The target was a bacterial protein annotated as calpastatin, and the sequence used may represent a single domain of it. Its binding site spanned several helices and the neighbouring loops, mixing aromatic side chains with polar and charged groups.

Target sequence: MSEQDPFDLNRFINTQNQVFDRVLAELKNGRKRSHWMWYTFPQLDGLAQSTTSKYYAIKSPEEAIAYLNHPVLGARILECANTIVAIEGKTVSEIFGYPDDLKLKSSMTLFSEVSAEPIFIRVLDRYFHGDRDDRTLQLLKKLKNTK

Starting sequence of the 76-residue minibinder: NPFGDSPRAVRVRAALGARIRVLERRLRALQRRYARLGGRDRAVNRAIERVSDVLDELFTLAFSPDLDQILDAADQ

Structure prediction before any mutation:
């Protein structure tokens, strides 16, 4: 990994730059229609096993913090989260569809654990009754115990 | 040409894009069936997983900045 990008966050930038306007437009219309979940709402490593899921998985709490501090990536995930809490009259399953609704829960749980930003908890409150993704919490606990 | 692609890579990205759009439509249909069946049909759930995995791979390839290098390696 380079000294300028120790977590290789450019993997998210390279893909997002091609599609982010479409992502935001779909969220504003209250319906995900195209395939962008893994690199827009990243999850902690260990939840899925495909090559693509492993490529975009966040490997550590430190990487999640760096993602949020990134001037582009942090701004984008905050913008997406703020957009989805403003949607009225739809369930998260109607917006995202199975299993992307569950991926959202996992992603918001991860970022709520490493950030004081209230928006991640607001997404969980609005769409998941305040529930967290237990698998994400278990994996984070294991990462703290193996340091 | 945001990736600096060869003519081969331009054509491959276009073909991947077309295939992605077909599979996205199929995924949306499967998701509607999932919702109607309350998530209780294992065949529908497996089909969603398979289509999602294919879409993941196609999308990663379609937007890879290294597509020409990947295509050259695949010719081996």
């Amino acid at each position: 990994m380079s000294e300028q990008d120790p977590f290789d966050l450019n993997r998210f930038i390279n893909t997002q730059n091609q599609v982010f306007d479409r992502v935001l437009a779909e969220l504003k219309n209250g319906r995900k229609r195209s395939h962008w979940m893994w690199y827009t709402f990243p999850q902690l490593d260990g939840l899925a096993q495909s090559t693509t899921s492993k490529y975009y998985a966040i490997k550590s709490p430190e990487e999640a913090i760096a993602y949020l501090n990134h001037p582009v990536l942090g701004a984008r995930i905050l913008e997406c989260a703020n957009t989805i809490v403003a949607i009225e009259g739809k369930t998260v399953s109607e917006i995202f569809g199975y299993p992307d609704d569950l991926k959202l829960k996992s992603s918001m749980t991860l970022f709520s654990e490493v950030s004081a930003e209230p928006i991640f908890i607001r997404v969980l409150d609005r769409y998941f009754h305040g529930d967290r993704d237990d698998r994400t919490l278990q994996l984070l606990k294991k990462l703290k115990n193996t340091k | 040409n945001p990736f600096g692609d060869s003519p081969r890579a331009v054509r491959v990205r276009a073909a991947l894009g077309a295939r992605i759009r077909v599979l996205e439509r199929r995924l949306r249909a499967l998701q509607r069936r999932y919702a109607r069946l309350g998530g209780r049909d294992r065949a529908v759930n497996r089909a969603i997983e398979r289509v999602s995995d294919v879409l993941d791979e196609l999308f990663t390839l379609a937007f890879s900045p290294d597509l020409d290098q990947i295509l050259d390696a695949a010719d081996q």

The binder met the site mainly through two helices. On the first, Glu24 lay against the target's Ser34 and His35, while Gln31 and Tyr34 reached the target loop carrying Tyr98. On the second, Ile48 also touched Tyr98, and Leu55, Asp56, Phe59, Thr60 and Phe63 covered a target surface that included His35, Trp38, Tyr39, Thr52 and Val19. All structures and binding effects described here were computed rather than measured, and may be mistaken.

The first design made the replacement L55D in the second helix, and predicted binding was weaker. Leu55 had rested against the target's His35, whereas with aspartate the binder could not be placed reliably. Putting a short, charged side chain where a nonpolar one had covered the histidine ring was probably unfavorable. The starting design remained the parent sequence, the one on which the next replacement was made.

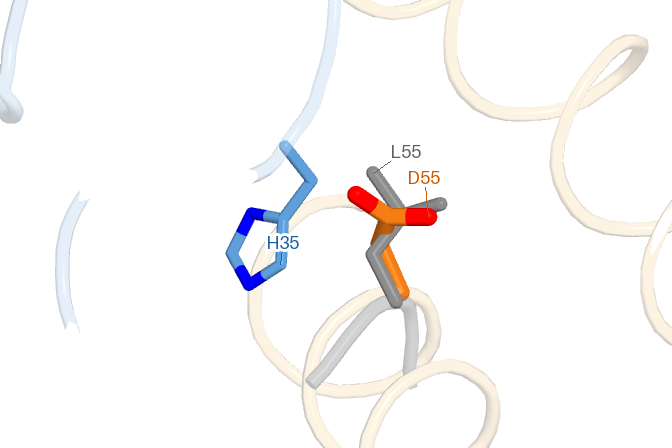
The L55D replacement beside the target's His35, with the old side chain in gray, the new one in orange and the target in blue. Throughout, dashed lines are the polar contacts of just the one model drawn; the text goes by what most predictions agree on, which may be fewer bonds.

With R28Y in the first helix, predicted affinity was essentially unchanged. Arg28 had sat near the target's Arg31, bringing positive charges together. Tyrosine removed that pairing, formed a hydrogen bond to Arg31 and lay against both it and the target's Arg33. These contacts looked more favorable but brought no evident benefit, and the replacement was not kept.

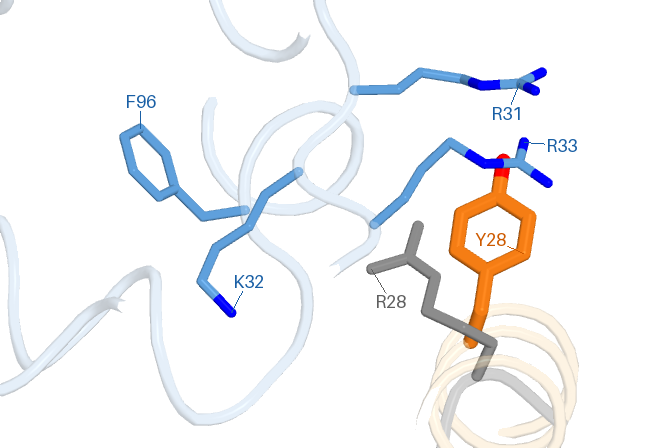
R28Y with target residues Arg31, Lys32, Arg33 and Phe96.

A design combining R28T and S52N was predicted to bind more tightly. Thr28 made no lasting contact with the target, but it ended the close approach of like charges at the target's Arg31. On the second helix, Ser52 had only grazed the target's His35, and Asn52 grazed Pro99 as well. The binder's Asp56 meanwhile stopped packing against the target's Trp38. Relief of repulsion or the longer reach of the amide may have helped, but neither replacement was tested alone. Both entered the parent sequence.

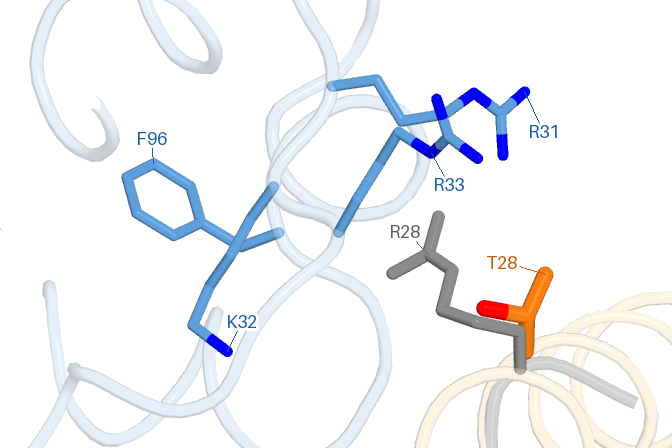
R28T shown near the target's Arg31, Lys32, Arg33 and Phe96.

E24Q left the modelled interaction about as strong as before. The binder's Glu24 had touched the target's Ser34 and formed a hydrogen bond to the backbone of His35, and the neutral glutamine bonded to the His35 side chain instead. The binder shifted, bringing its Asn45 and Glu49 onto the target's Tyr98 while losing packing at the target's Gly97 and Thr52. The gains and losses may have cancelled, and Glu24 was retained.

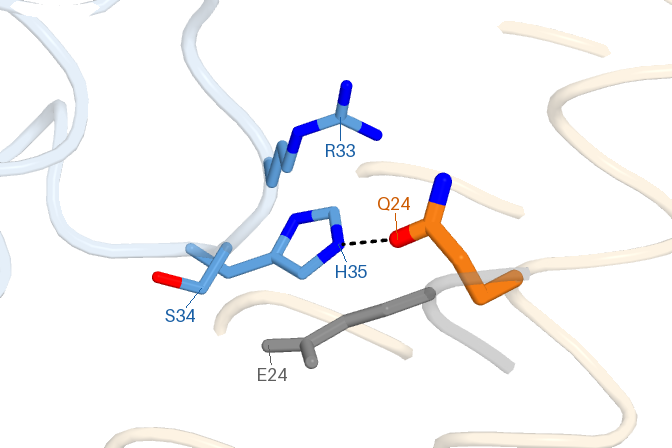
E24Q alongside Arg33, Ser34 and His35 of the target.

When Q31Y and F63L were made together, predicted affinity decreased sharply. Tyr31 preserved the hydrogen bond that glutamine had made to the backbone of the target's Tyr98, but not the contact with neighbouring Gly97. Leu63 still touched the target's Val19 but no longer reached Gln18. The binder also moved, gaining contacts at Tyr98 while its Glu24 let go of the target's Ser34 and His35. A bulky ring at position 31 may have been hard to accommodate, although the loss could not be assigned to either replacement. Neither was carried forward.

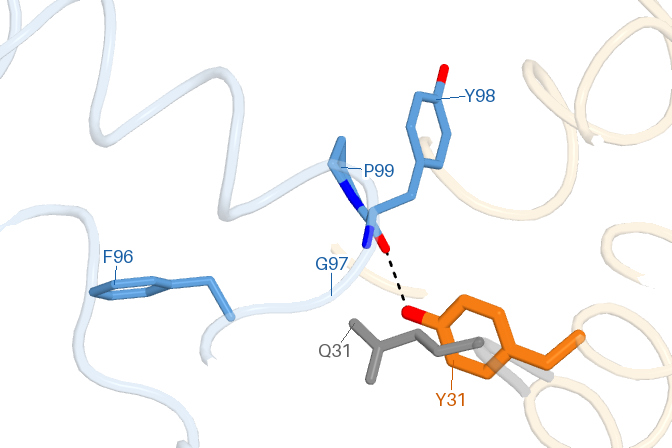
Q31Y at the target segment comprising Phe96, Gly97, Tyr98 and Pro99.

The F59N design was predicted to bind about as well as the parent sequence. Here the binder's Phe59 lay against the target's Thr15, His35 and Tyr39, and the smaller, polar asparagine kept only His35. New packing elsewhere, of the binder's Asp56 against the target's Trp38 and of its Phe63 against Thr15, may have compensated for the missing ring. Phenylalanine stayed in place.

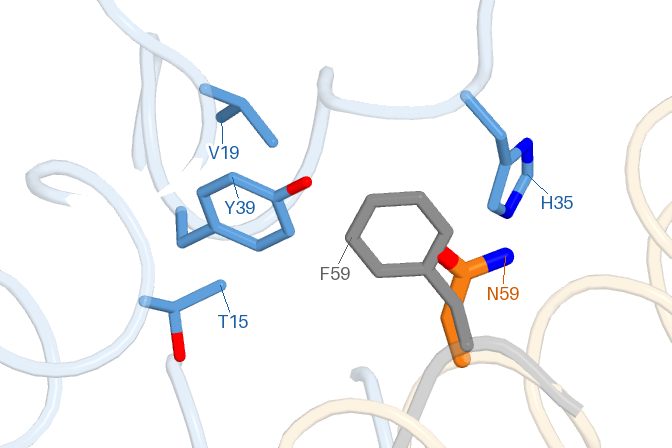
F59N among target residues Thr15, Val19, His35 and Tyr39.

R33L, in the binder's first helix, made no appreciable difference to predicted binding. Neither arginine nor leucine engaged the target consistently, so exchanging a charge for a hydrophobic group presumably had little bearing on the interface. The parent sequence was unchanged.

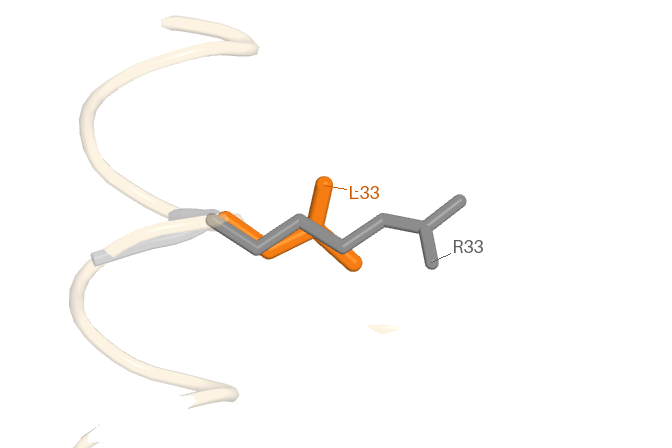
R33L on the binder, with no target residue near enough to be drawn.

With D56E in the second helix, the modelled interaction got stronger. Asp56 had formed hydrogen bonds to the target's His35 and Trp38 and touched Thr52. Glutamate, longer by one methylene group, lay along the target's His35, Met37 and Trp38, accepted hydrogen bonds from the backbone of Met37 and Trp38, and formed a salt bridge with Lys103. The extra reach probably let the carboxylate find backbone amides and a positive partner together, outweighing its closeness to the target's negatively charged Asp100. The binder also shifted so that its Asn45 and Glu49 met the target's Tyr98. This design became the parent sequence.

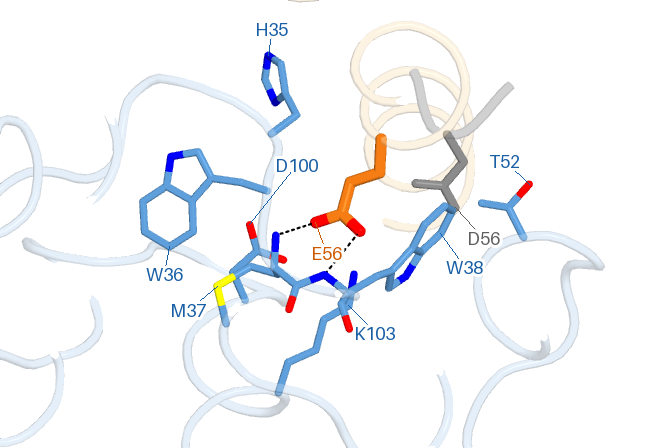
D56E with the target's His35, Met37, Trp38, Thr52, Asp100 and Lys103.

Predicted binding was much weaker for the pair L55K and T60V. In the parent sequence, Leu55 covered the target's His35, while Thr60 only brushed the target's Tyr39 and Tyr56. The new design had no dependable placement, so its contacts could not be interpreted. The result resembled that of L55D, suggesting that charge of either sign was poorly suited to position 55, though this design could not exclude an effect of the valine. Both replacements were dropped.

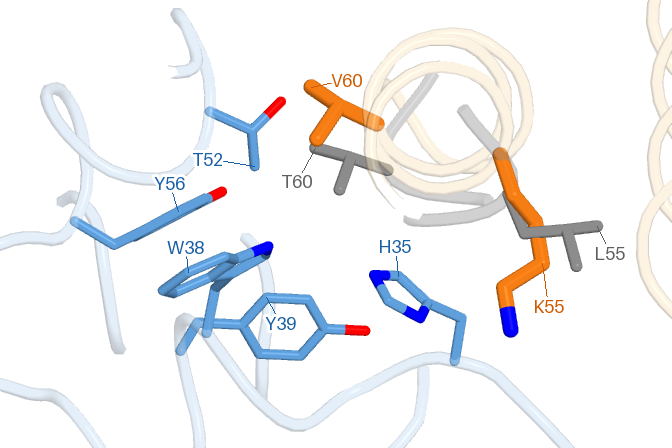
L55K and T60V with target residues His35, Trp38, Tyr39, Thr52 and Tyr56.

F59Q was expected to reduce affinity greatly. Since the shift that accompanied D56E, the binder's Phe59 had been nestled among the target's Val19, Arg22, Ser34, His35 and Trp36. Glutamine touched only His35, adding a hydrogen bond to its backbone, and the binder moved, losing the contacts of its Asn45 and Glu49 with the target's Tyr98. An amide had been tolerated here in F59N, but on an earlier parent sequence, so the ring had probably become more important in its new surroundings. Phe59 was kept.

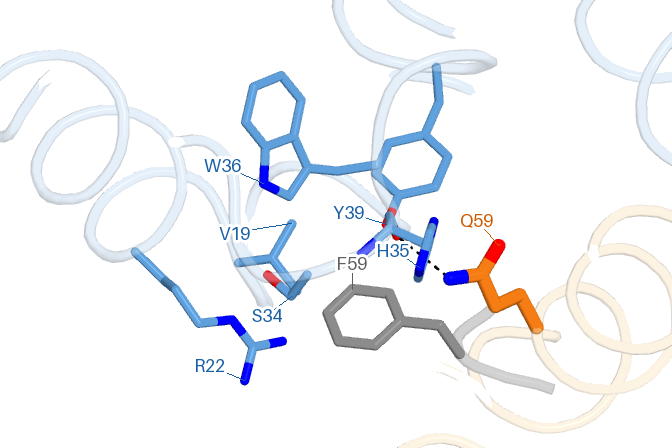
F59Q surrounded by the target's Val19, Arg22, Ser34, His35, Trp36 and Tyr39.

Predicted affinity increased with Y34R in the first helix. Both tyrosine and arginine lay against the target's Tyr98, and a salt bridge appeared elsewhere, between the binder's Asp53 and the target's Lys103. Arginine can place its flat, positive guanidinium group over an aromatic ring, which may have suited Tyr98 better, although the contacts alone did not establish this. Arg34 was adopted into the parent sequence.

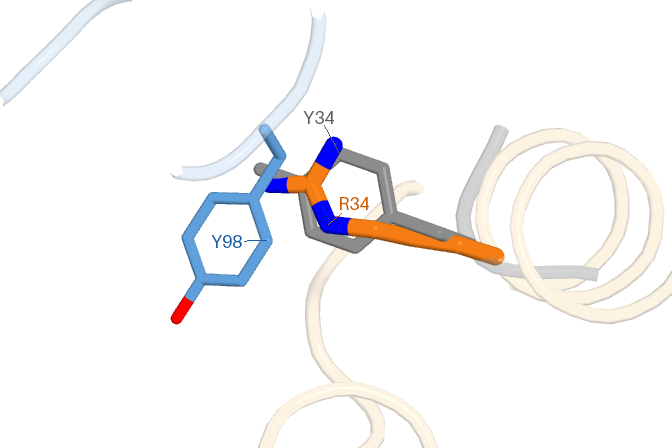
Y34R next to Tyr98 of the target.

For F63Y, predicted binding stayed much the same. Tyrosine maintained the contact of Phe63 with the target's Val19 and added packing and a hydrogen bond at the target's Arg22. A hydrogen bond near the rim of an interface competes with water, which could explain why it added so little. The replacement was not taken up.

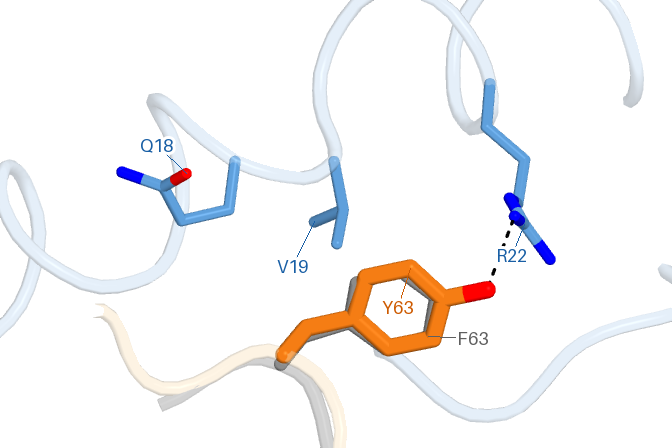
F63Y near the target's Gln18, Val19 and Arg22.

The design carrying Q31L was predicted to bind more weakly. The binder's Gln31 had formed a hydrogen bond to the backbone of the target's Tyr98, which a leucine side chain cannot do, and Leu31 made only glancing contact there. The binder's Thr60 also came away from the target's Tyr39. That stretch of target backbone appeared to prefer a polar partner, and Gln31 remained.

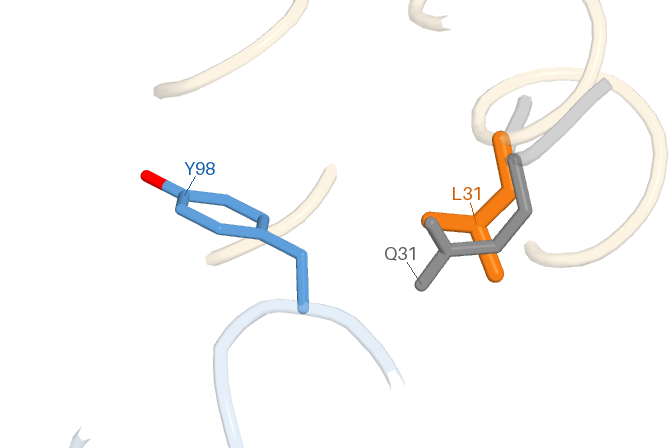
Q31L beside the target's Tyr98.

F59D made the modelled interaction far weaker. The packing of Phe59 against the target's Val19, Arg22 and Ser34 to Trp36 disappeared, and the binder took up a different position altogether. There Asp59 touched the target's Trp38 and Ser50 and formed hydrogen bonds with Gln49, Ser50 and Ser53. A small carboxylate was presumably unable to fill the space left by the ring and costly to withdraw from water. The design was set aside despite its new hydrogen bonds.

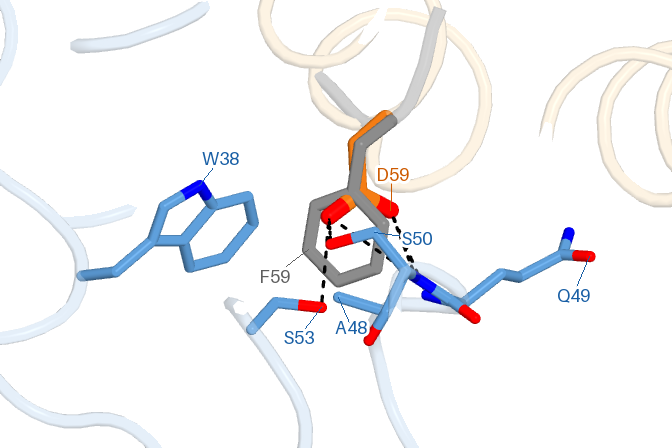
F59D, with the old binder laid onto the new pose, near target residues Trp38, Ala48, Gln49, Ser50 and Ser53.

N45W and E56Y together produced a large decrease in predicted affinity. Asn45 had rested against the target's Tyr98, which the larger tryptophan hardly touched. Tyr56 still lay along the target's His35 to Trp38 and bonded to the Met37 backbone, and it gained a hydrogen bond to Asp100. However, it lacked glutamate's bond to the Trp38 backbone and its salt bridge with Lys103, and the binder's Asp53 lost hold of those same target residues. Removing the carboxylate was a plausible cause, but the tryptophan may have contributed. Neither replacement was retained.

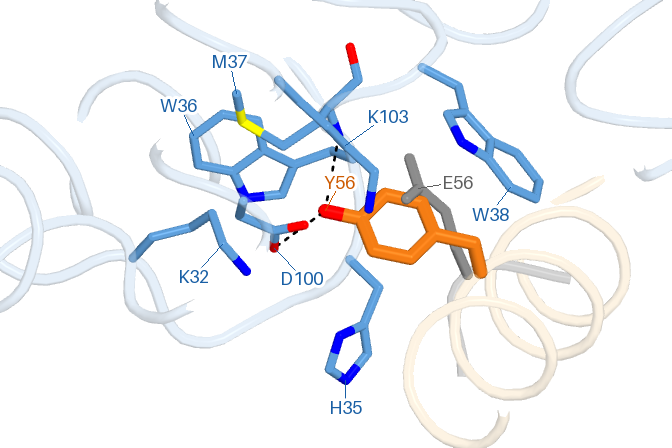
E56Y with the target's His35, Trp36, Met37, Trp38, Asp100 and Lys103.

F3Q, in the loop near the binder's amino terminus, had little effect on predicted affinity. Phe3 had leaned on the target's Gln18, which glutamine only skimmed. Elsewhere the binder's Glu57 gained a hydrogen bond to the target's Ser50, and its Asp53 lost the salt bridge with the target's Lys103. The aromatic contact seemed to contribute little, and the parent sequence stood.

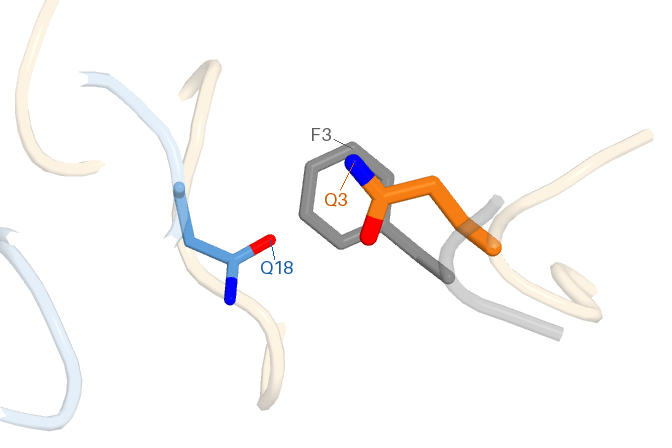
F3Q close to Gln18 of the target.

On its own, T60V was expected to leave affinity roughly where it was, and it was not carried forward. Valine, similar in shape to threonine, made the same contact with the target's Tyr39. The binder's Asp53 again lost its salt bridge, and its Glu56 and Phe59 drew away from the target's Trp36, at no apparent cost. This pointed to lysine as the likely source of the loss in the earlier L55K and T60V design, although the parent sequence had since acquired Arg34.

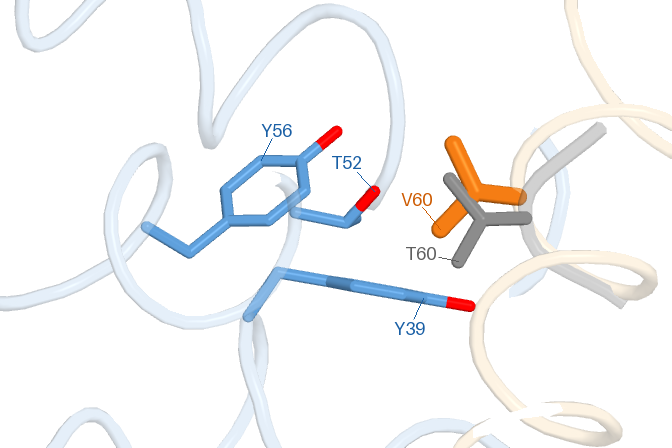
T60V with target residues Tyr39, Thr52 and Tyr56.

With R34A, the binder was predicted to bind much more weakly. Its Arg34 had lain against the target's Tyr98, and cutting the side chain back to a methyl group left no well-defined arrangement of the complex. Tyrosine and arginine had both supported this contact, so the position probably needed a side chain long and broad enough to cover the ring. Arg34 was preserved.

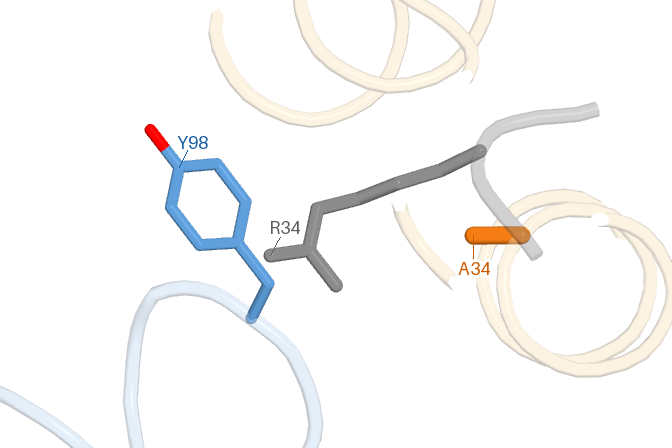
R34A opposite the target's Tyr98.

F63N brought no clear change in the strength of the modelled interaction. Asparagine touched the target's Val19 just as phenylalanine had. Together with F63Y, this suggested a permissive position and made Q31Y the likelier cause of the loss when it was paired with F63L, though leucine was never tested alone. The parent sequence kept Phe63.

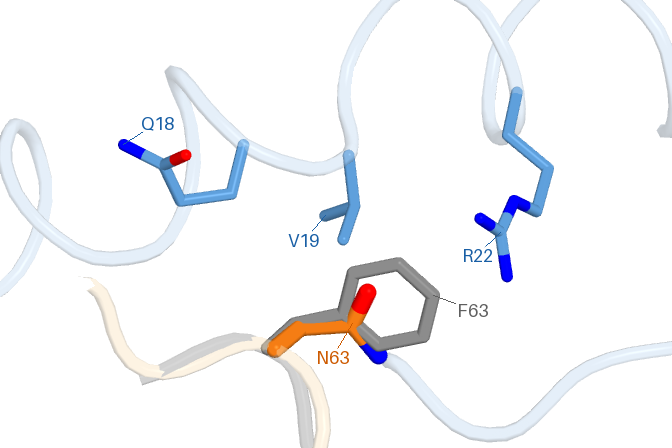
F63N beside Gln18, Val19 and Arg22 of the target.

The best design overall carried R28T, Y34R, S52N and D56E. Its predicted binding was far stronger than that of the starting design, and its interface was modelled with confidence.

Final sequence: NPFGDSPRAVRVRAALGARIRVLERRLTALQRRRARLGGRDRAVNRAIERVNDVLEELFTLAFSPDLDQILDAADQ

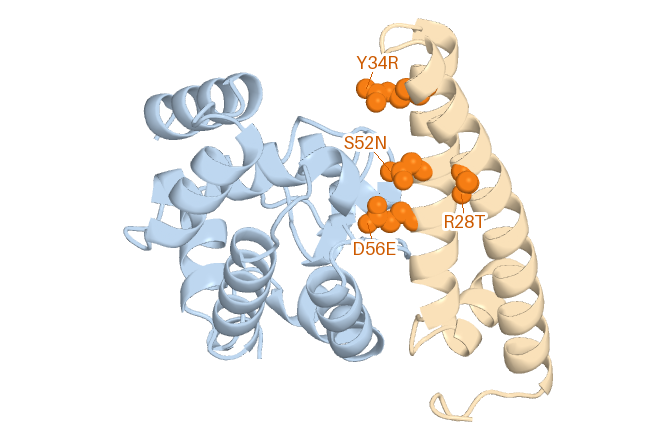
The whole final complex, with the target in pale blue, the binder in pale orange and the side chains that differ from the start as orange spheres.

The predictions favored a binder that held both the target's His35 to Trp38 segment and its Tyr98 loop. At the former, they favored glutamate at binder position 56, long enough to reach the target's Met37 and Trp38 backbone while pairing with Lys103. Beside it, they favored nonpolar leucine at 55 against the target's His35 and, once Glu56 was present, phenylalanine at 59 between that histidine and Val19. At the target's Tyr98, the preferred binder residues were glutamine at 31, for a hydrogen bond to the backbone, and a large side chain at 34, with arginine ahead of tyrosine. The binder's Thr28 and Asn52 were supported only as a pair.

The predictions argued against charge at binder position 55, polar or acidic replacements for the well-packed Phe59, a nonpolar side chain at 31 and a very small one at 34. Designs with bulky aromatics at 31, or at 45 and 56, also fared poorly, though these were tested only in combinations. Binder positions 3, 24, 33, 60 and 63 tolerated the single replacements tried without gaining from them, and an added hydrogen bond was not in itself enough to increase predicted affinity.